The target was an acyl-CoA thioesterase from unclassified Caldilineaceae.

Target sequence: MARNAQIDVAVQFSETDLMGVAHHAAWVTWLEMGRLALIDGSGLPYTEIARTHHLSVVSVSLRIRRPLVFGDVARITTVLDNVGSRKVCFAYELHHKHSGVLVGTGATEHVCVDLEGRSSRLPDRVVAALRHEPAQPR

Starting minibinder sequence: MTFEERVDALARELRRELDAAMDRNVRASYAANGGPNGPIDINITFDAGDDPEKHLALARMMR

Here is the predicted structure of the unmutated complex.
């Protein structure tokens, strides 16, 4: 069973244009909230990872099927799509909570860097946490 | 303003917000495509390469 995290985000008035339609920047923020929930729920919160490494975003992809407006609640489901030695990818589904309609999908790609910003392998403890595996000694 | 024009304006606004929030050394390639009743695809690629300072800027901007 693939692990996921599910969060609900109420569309805020500040996230909408004059017609009440959520900005695309809001969608990007919602993806971030989704992956942080997934990472934090792994038992190794991002704040602990960040003591030694960062996950630097290199791409964001969104497919918006329906707009969301002020008053809507977006249900965001985030999964680990892929984890390699130096990269991690997340996938996202966004549903309108009350109707159940799929309103969009997303994907993000991240590279692991150390605290000086240099390319780094993902620590074994991070890979294990993301995959729900016991960490292996190095 | 039509839905399409509104979508285009929001895409340009997202691009401006990303550029303004980033160090001058990090550039974002941005594409948005879609019709009035079809899906809108947004793709953002950050050009950090192997540059440590660009990666740190991205990490500060977005986790």
């Amino acid at each position: 069973m693939a692990r996921n995290a599910q969060i609900d985000v109420a569309v805020q008035f500040s996230e909408t244009d004059l017609m009440g339609v959520a900005h695309h920047a809001a969608w990007v923020t919602w993806l971030e909230m989704g992956r942080l929930a997934l990472i934090d729920g792994s038992g190794l919160p991002y704040t602990e990872i960040a003591r030694t490494h960062h996950l630097s975003v290199v791409s964001v992809s969104l497919r918006i099927r329906r707009p969301l407006v002020f008053g809507d609640v977006a249900r965001i489901t985030t999964v680990l799509d892929n984890v390699g030695s130096r990269k991690v990818c997340f996938a996202y589904e966004l549903h309108h909570k009350h109707s159940g309609v799929l309103v969009g999908t997303g994907a993000t790609e991240h590279v692991c860097v150390d605290l000086e910003g240099r390319s780094s392998r993902l620590p074994d403890r991070v890979v294990a946490a993301l995959r729900h595996e016991p960490a292996q000694p190095r | 303003m039509t839905f399409e024009e509104r979508v285009d304006a929001l895409a340009r606004e997202l691009r401006r917000e990303l550029d303004a929030a980033m160090d001058r050394n990090v550039r974002a390639s941005y594409a948005a495509n879609g019709g009035p009743n079809g899906p809108i695809d947004i793709n953002i690629t950050f050009d950090a390469g192997d540059d440590p300072e660009k990666h740190l800027a991205l990490a500060r901007m977005m986790r």

All structures and binding effects described here were computed, not measured.

The I42W/L58F variant of the binder was predicted to engage the target more strongly than the starting design did. On the binder's strand, Trp42 kept the backbone hydrogen bond to target Leu62 and packed on Val28 and Val60, whereas isoleucine had touched His24. Phe58, in the second helix, met target Val57 as leucine had. Larger rings may have covered this nonpolar patch better, and the pair became the current lead.

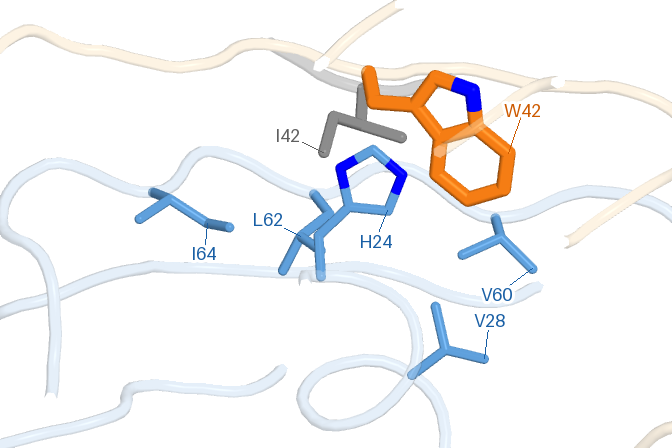
I42W near target His24, Val28 and Val60, with the old side chain gray, the new one orange and target residues blue. Throughout, dashed lines are the polar contacts of just the one model drawn; some don't hold up in repeat predictions, and the text doesn't count them.

As for I40Y/M61F, the binder ended up with worse predicted binding. Its strand residue Tyr40 retained the backbone bond to target Ile64 and added packing on His24 and Ile64, while Phe61 in the second helix only grazed the target. These contacts did not explain the decline.

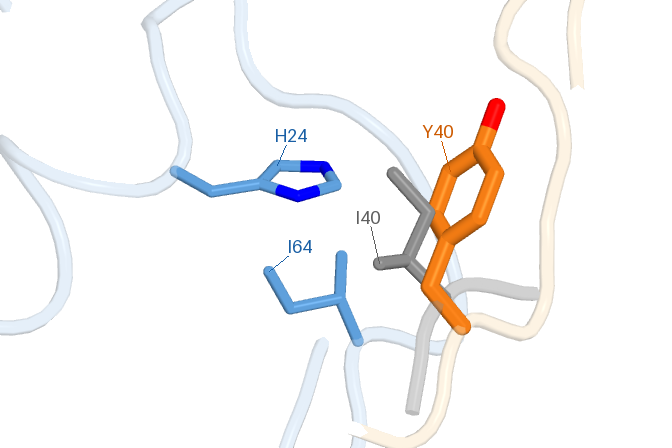
I40Y beside target His24 and Ile64.

The model suggested that W42H/M61Y left affinity far lower than before. The binder shifted: His42 hydrogen-bonded to target His24 and paired with the backbone of Ile64 instead of Leu62, while binder Tyr61 reached target His24 and Val28. A smaller, more polar ring at 42 may have suited the two target valines poorly, though its effect was not isolated.

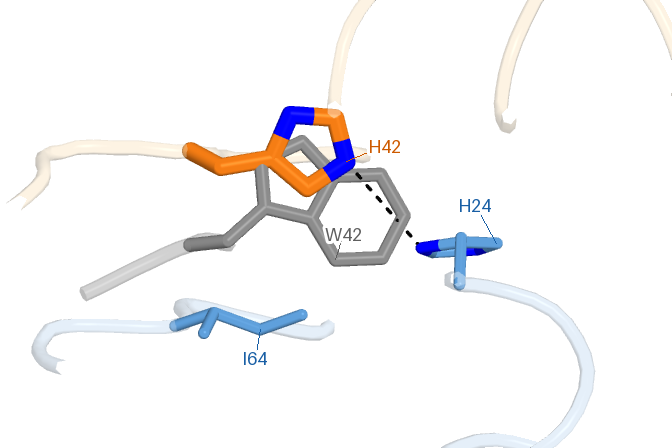
W42H with target His24 and Ile64, the old binder overlaid on the new pose.

Modeled next was L56Q/R63K, which appeared to impair binding severely. In the binder's second helix, Leu56 had rested on the target's Leu115–Gly117 loop, and glutamine traded part of that packing for a hydrogen bond to the Leu115 backbone. At the binder's C-terminus, Lys63 stayed against target Glu32 but lost Arg35 and Tyr46, despite keeping the positive charge.

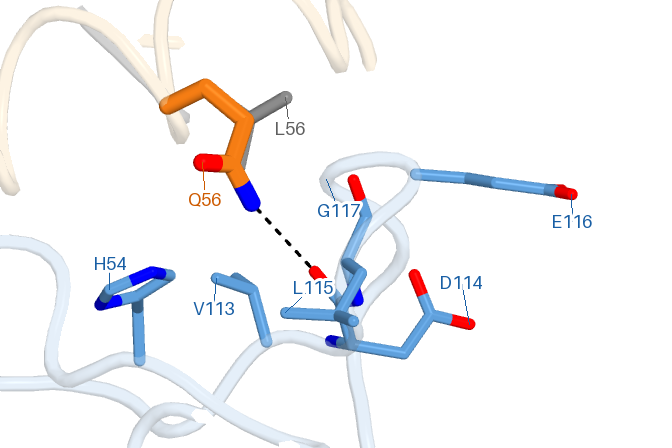
L56Q beside target Leu115, Glu116 and Gly117.

Variant P52V/R63Q behaved in the model as a compromised binder. Val52, early in the second helix, added contact with target Arg118, but binder Gln63 held only a backbone hydrogen bond to target Glu32. Losing arginine's long, flat-ended side chain from against target Glu32 and Tyr46 may have outweighed the gain.

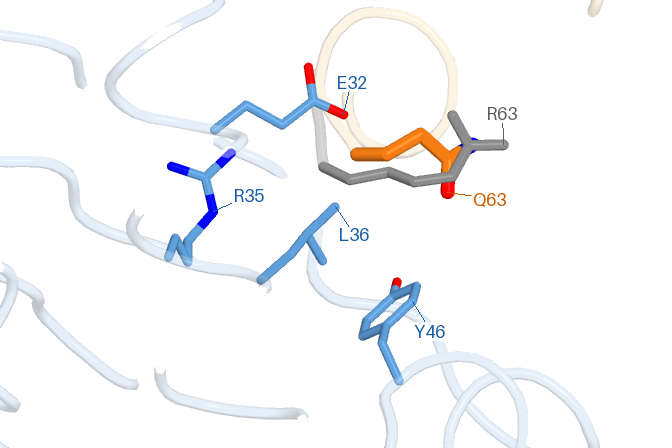
R63Q with target Glu32, Arg35, Leu36 and Tyr46.

Swapping in I44V was predicted to make a stronger binder, and the substitution joined the current lead. Both residues at this strand position made the same backbone bond to target Val60. Elsewhere, binder Tyr30 gained packing on target Asp17, and binder Arg63 a backbone bond to target Glu32. Valine, smaller but still strand-favoring, perhaps let the binder settle better.

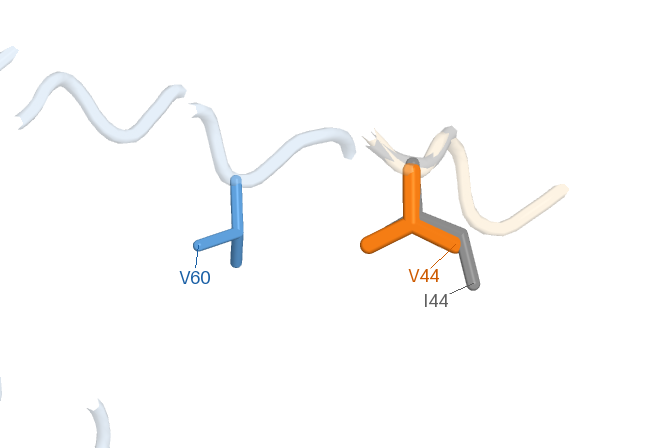
I44V next to target Val60.

The D41W/M62E variant was predicted to engage the target far less strongly than the current lead did, and it could not be placed reliably. The binder's strand residue Asp41 had formed a salt bridge with target Arg63, and Met62, in its tail, had lain on target Val28, Val57 and Val60. Removing an ion pair and putting a charge among valines were both plausible causes.

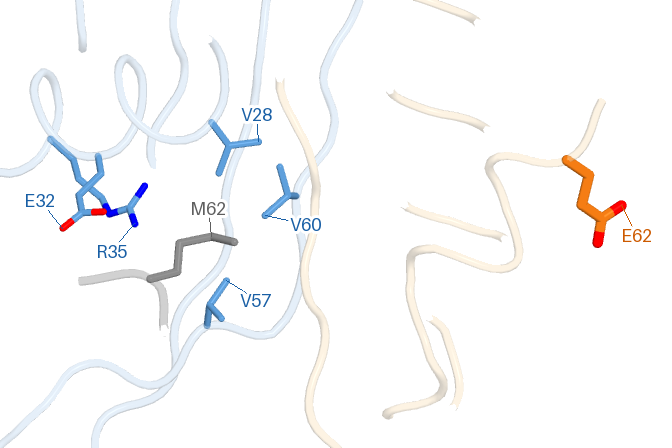
M62E overlaid on the earlier design's pose, near target Val28, Val57 and Val60.

With Y30D/I40V, computed binding ended up much worse. Tyr30, in the binder's first helix, had hydrogen-bonded to target Asp17 and packed on Asp17 and Met19, whereas aspartate made no lasting contact. Binder Val40 preserved isoleucine's contacts, so the likelier cause was a short acid replacing a ring near an acidic target residue.

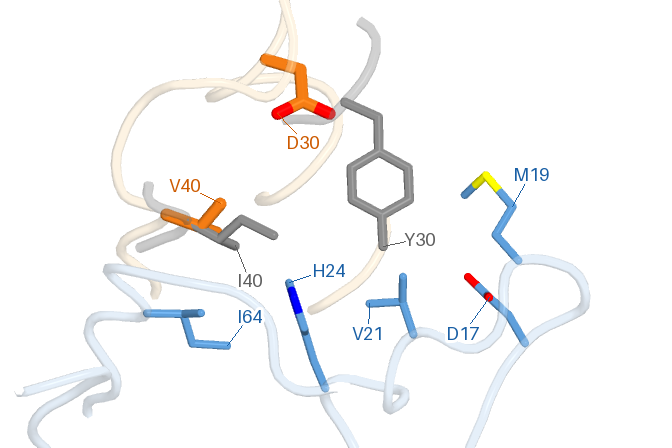
I40V and Y30D with target Asp17, Met19, His24 and Ile64.

The model suggested that D23H/F58E left affinity far lower, and it gave no dependable placement. Asp23 in the binder's first helix had hydrogen-bonded to target His23, and binder Phe58 had covered target Val57. A carboxylate probably suited that nonpolar spot badly, although either substitution could have contributed.

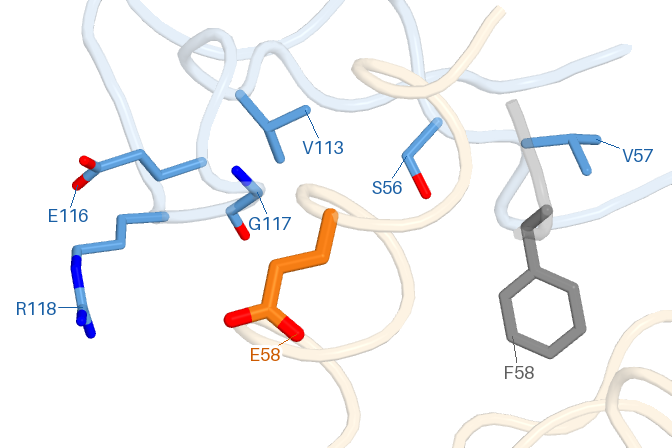
F58E overlaid on the earlier design's pose, near target Ser56 and Val57.

When L56F/F58R was modeled, it appeared to impair binding greatly. Binder Phe56 kept the loop contacts and added target His54, and binder Arg58 still reached target Val57. However, Phe46 on the binder's strand lost target Ser59 and Val60. Charge beside the valine, or extra bulk at 56, may have disturbed neighboring packing.

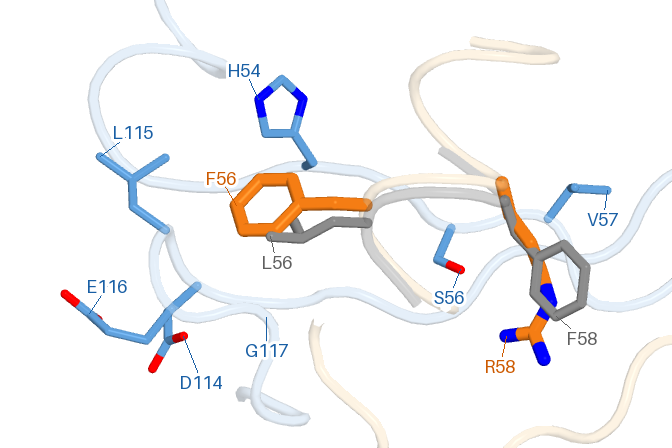
L56F and F58R with target His54, Val57 and Leu115–Gly117.

Variant W42I behaved computationally as a badly compromised binder. Ile42 kept its backbone pairing and touched target His24 and Leu62, but no longer reached Val28 or Val60. Met22 and Val26 in the binder's first helix also lost target His24. This lone reversion showed that tryptophan mattered in this background, probably by covering the valines.

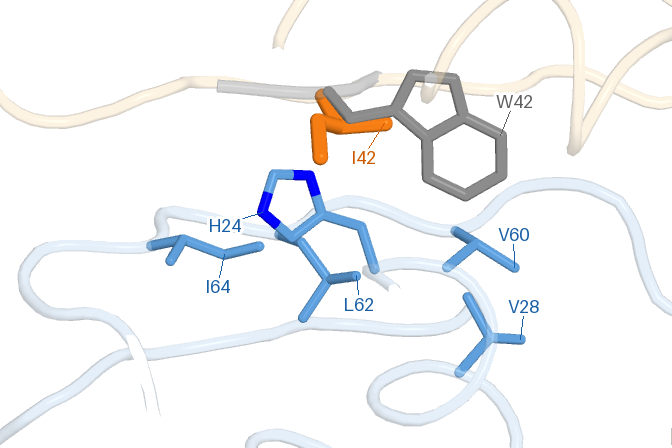
W42I among target His24, Val28, Val60 and Leu62.

Swapping in L56A/F58K was expected to leave a much weaker binder. Its Ala56 was apparently too short to cover the target loop and only brushed Gly117. Binder Lys58 formed hydrogen bonds to target Ser56 and the Val57 backbone, while binder Tyr30 lost target Asp17 and Met19. The new polar bonds seemingly could not repay the lost packing.

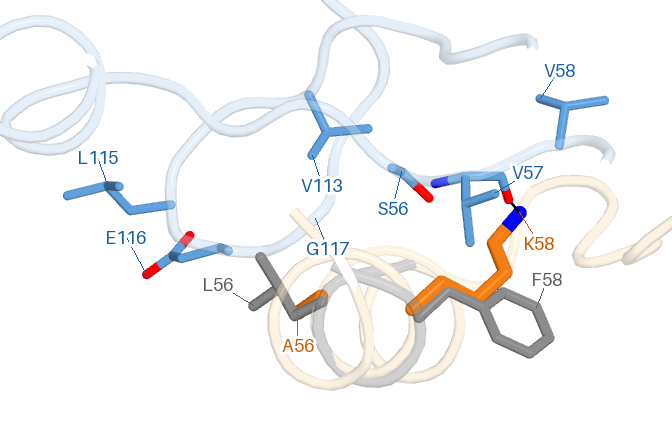
L56A and F58K with target Ser56, Val57 and Gly117.

The D19L/W42I variant was predicted to engage the target more strongly than the current lead did, and replaced it. In the binder's first helix, Asp19 had scarcely reached target Ala25, whereas leucine packed against it, and binder Asp23 gained a hydrogen bond to target His24. Ile42 again gave up the target valines. Since W42I alone had fared badly, the rescue belonged to D19L, plausibly because leucine suited alanine's methyl group better than a charge did.

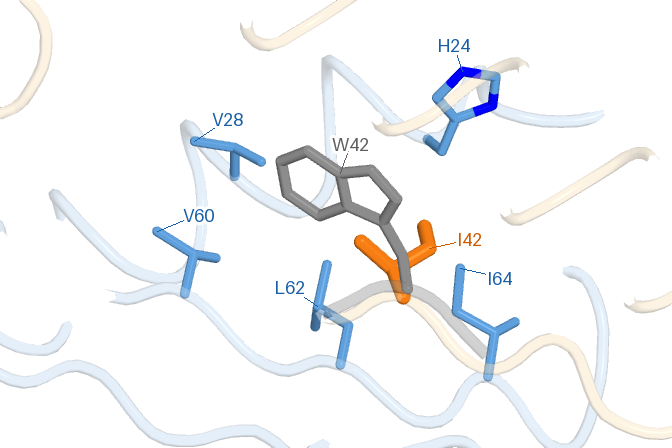
W42I, made alongside D19L, with target His24, Val28, Val60 and Leu62.

As for F3L/F58L, predicted binding ended up far worse. Binder position 3, in the first helix, had no stable target contact before or after, and Leu58 still met target Val57. Yet binder Leu19 lost target Ala25, and binder Asp23 and Val26 lost target His24. Contacts at the substituted sites did not explain this loosening.

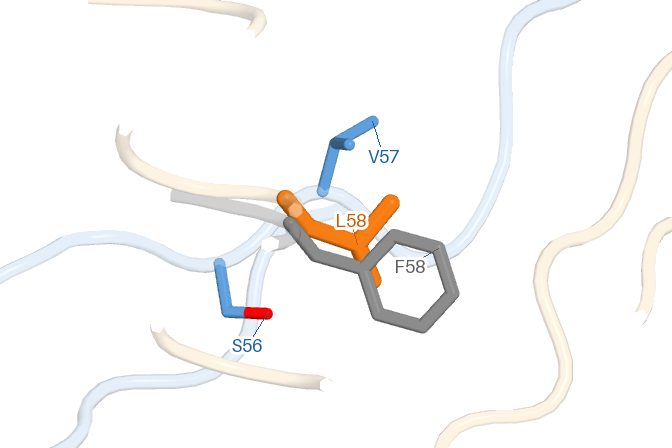
F58L beside target Ser56 and Val57.

The model suggested that L19M/D23N left affinity much lower than before. Neither new residue held the target steadily, removing the packing on target Ala25 and the hydrogen bond to His24. Binder Met22 and Val26 lost contacts too, so even these conservative substitutions seemed to unseat this stretch of the first helix.

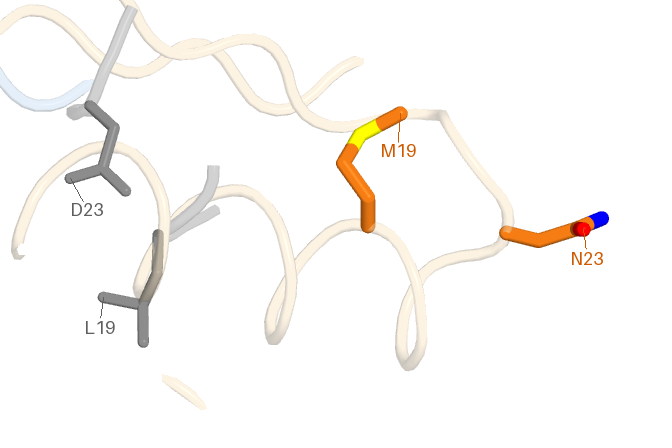
L19M and D23N, with the old binder overlaid on the new pose and no target residue near enough to draw.

Modeled next was L18F/F58L, which appeared to enhance binding and became the current lead. Leu18 in the binder's first helix had only skimmed target Val28, whereas phenylalanine packed on both Val28 and Val60. Binder Leu58 kept target Val57, and binder Met22 took over target Ala25 from Leu19. Phe18 plausibly supplied the aromatic cover once given by Trp42, though it was not tested alone.

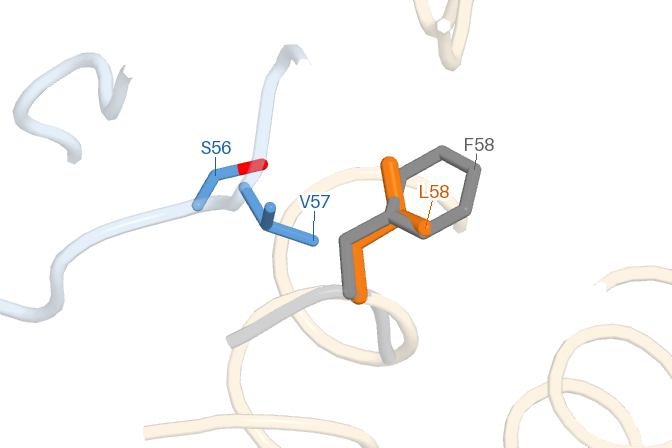
F58L, made alongside L18F, with target Ser56 and Val57.

Variant M22F/L56H behaved in the model as a poorer binder. Its Phe22 kept target His24 and Val28 but exchanged Ala25 for Leu62, while binder Asp23 and Ile42 lost target His24, perhaps through crowding. Binder His56 replaced packing on target Glu116 and Gly117 with a hydrogen bond to the Leu115 backbone, a trade resembling glutamine's.

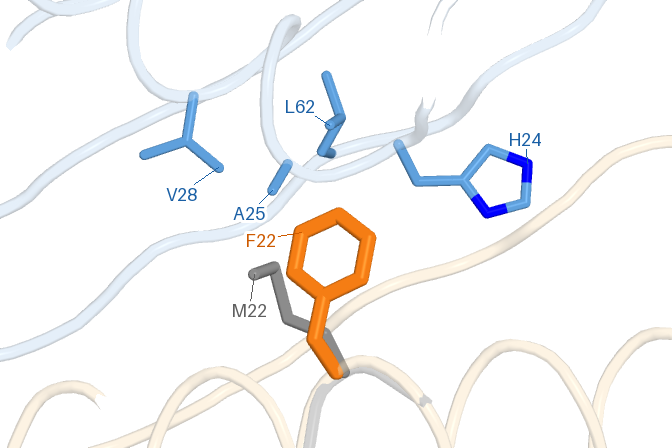
M22F among target His24, Ala25, Val28 and Leu62.

The best design overall was the L18F/F58L variant, predicted to bind far better than the start and with a confidently modeled interface. Positions 42 and 58 had reverted, leaving L18F, D19L and I44V as the net substitutions.

Final sequence: MTFEERVDALARELRREFLAAMDRNVRASYAANGGPNGPIDINVTFDAGDDPEKHLALARMMR

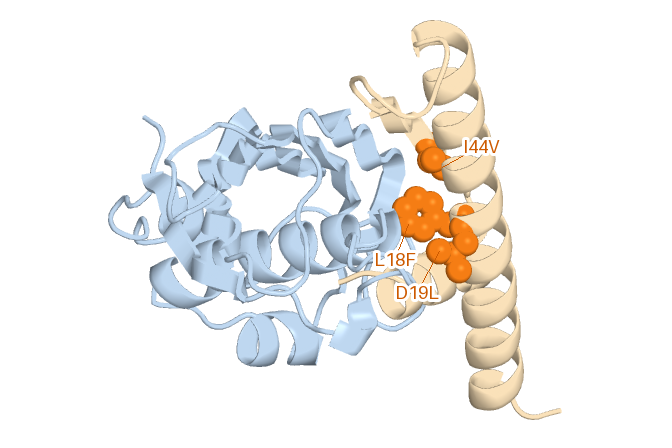
The final complex, with the target pale blue, the binder pale orange and side chains that differ from the start as orange spheres.

The predictions favored a binder strand whose positions 40, 42, 44 and 46 paired with the backbone of target Ile64, Leu62, Val60 and Val58, with valine preferred over isoleucine at 44 and Asp41 facing target Arg63. They generally favored an aromatic ring over target Val28 and Val60, supplied from binder position 18 or 42. In the first helix, Leu19 was preferred to aspartate, although its direct contact did not persist, while nonpolar Met22 and Val26 and hydrogen-bonding Asp23 held target His24.

At its other end, the best binder kept Leu56 on target Glu116 and Gly117, nonpolar residues at 58 and 62 over target Val57, and its own Arg63 against target Glu32 and Tyr46. The predictions disfavored variants that placed charge at binder positions 58 or 62, put small or polar residues at 56, or replaced binder Asp23, Tyr30 or Arg63. Those substitutions all came in pairs, so their individual costs remained uncertain.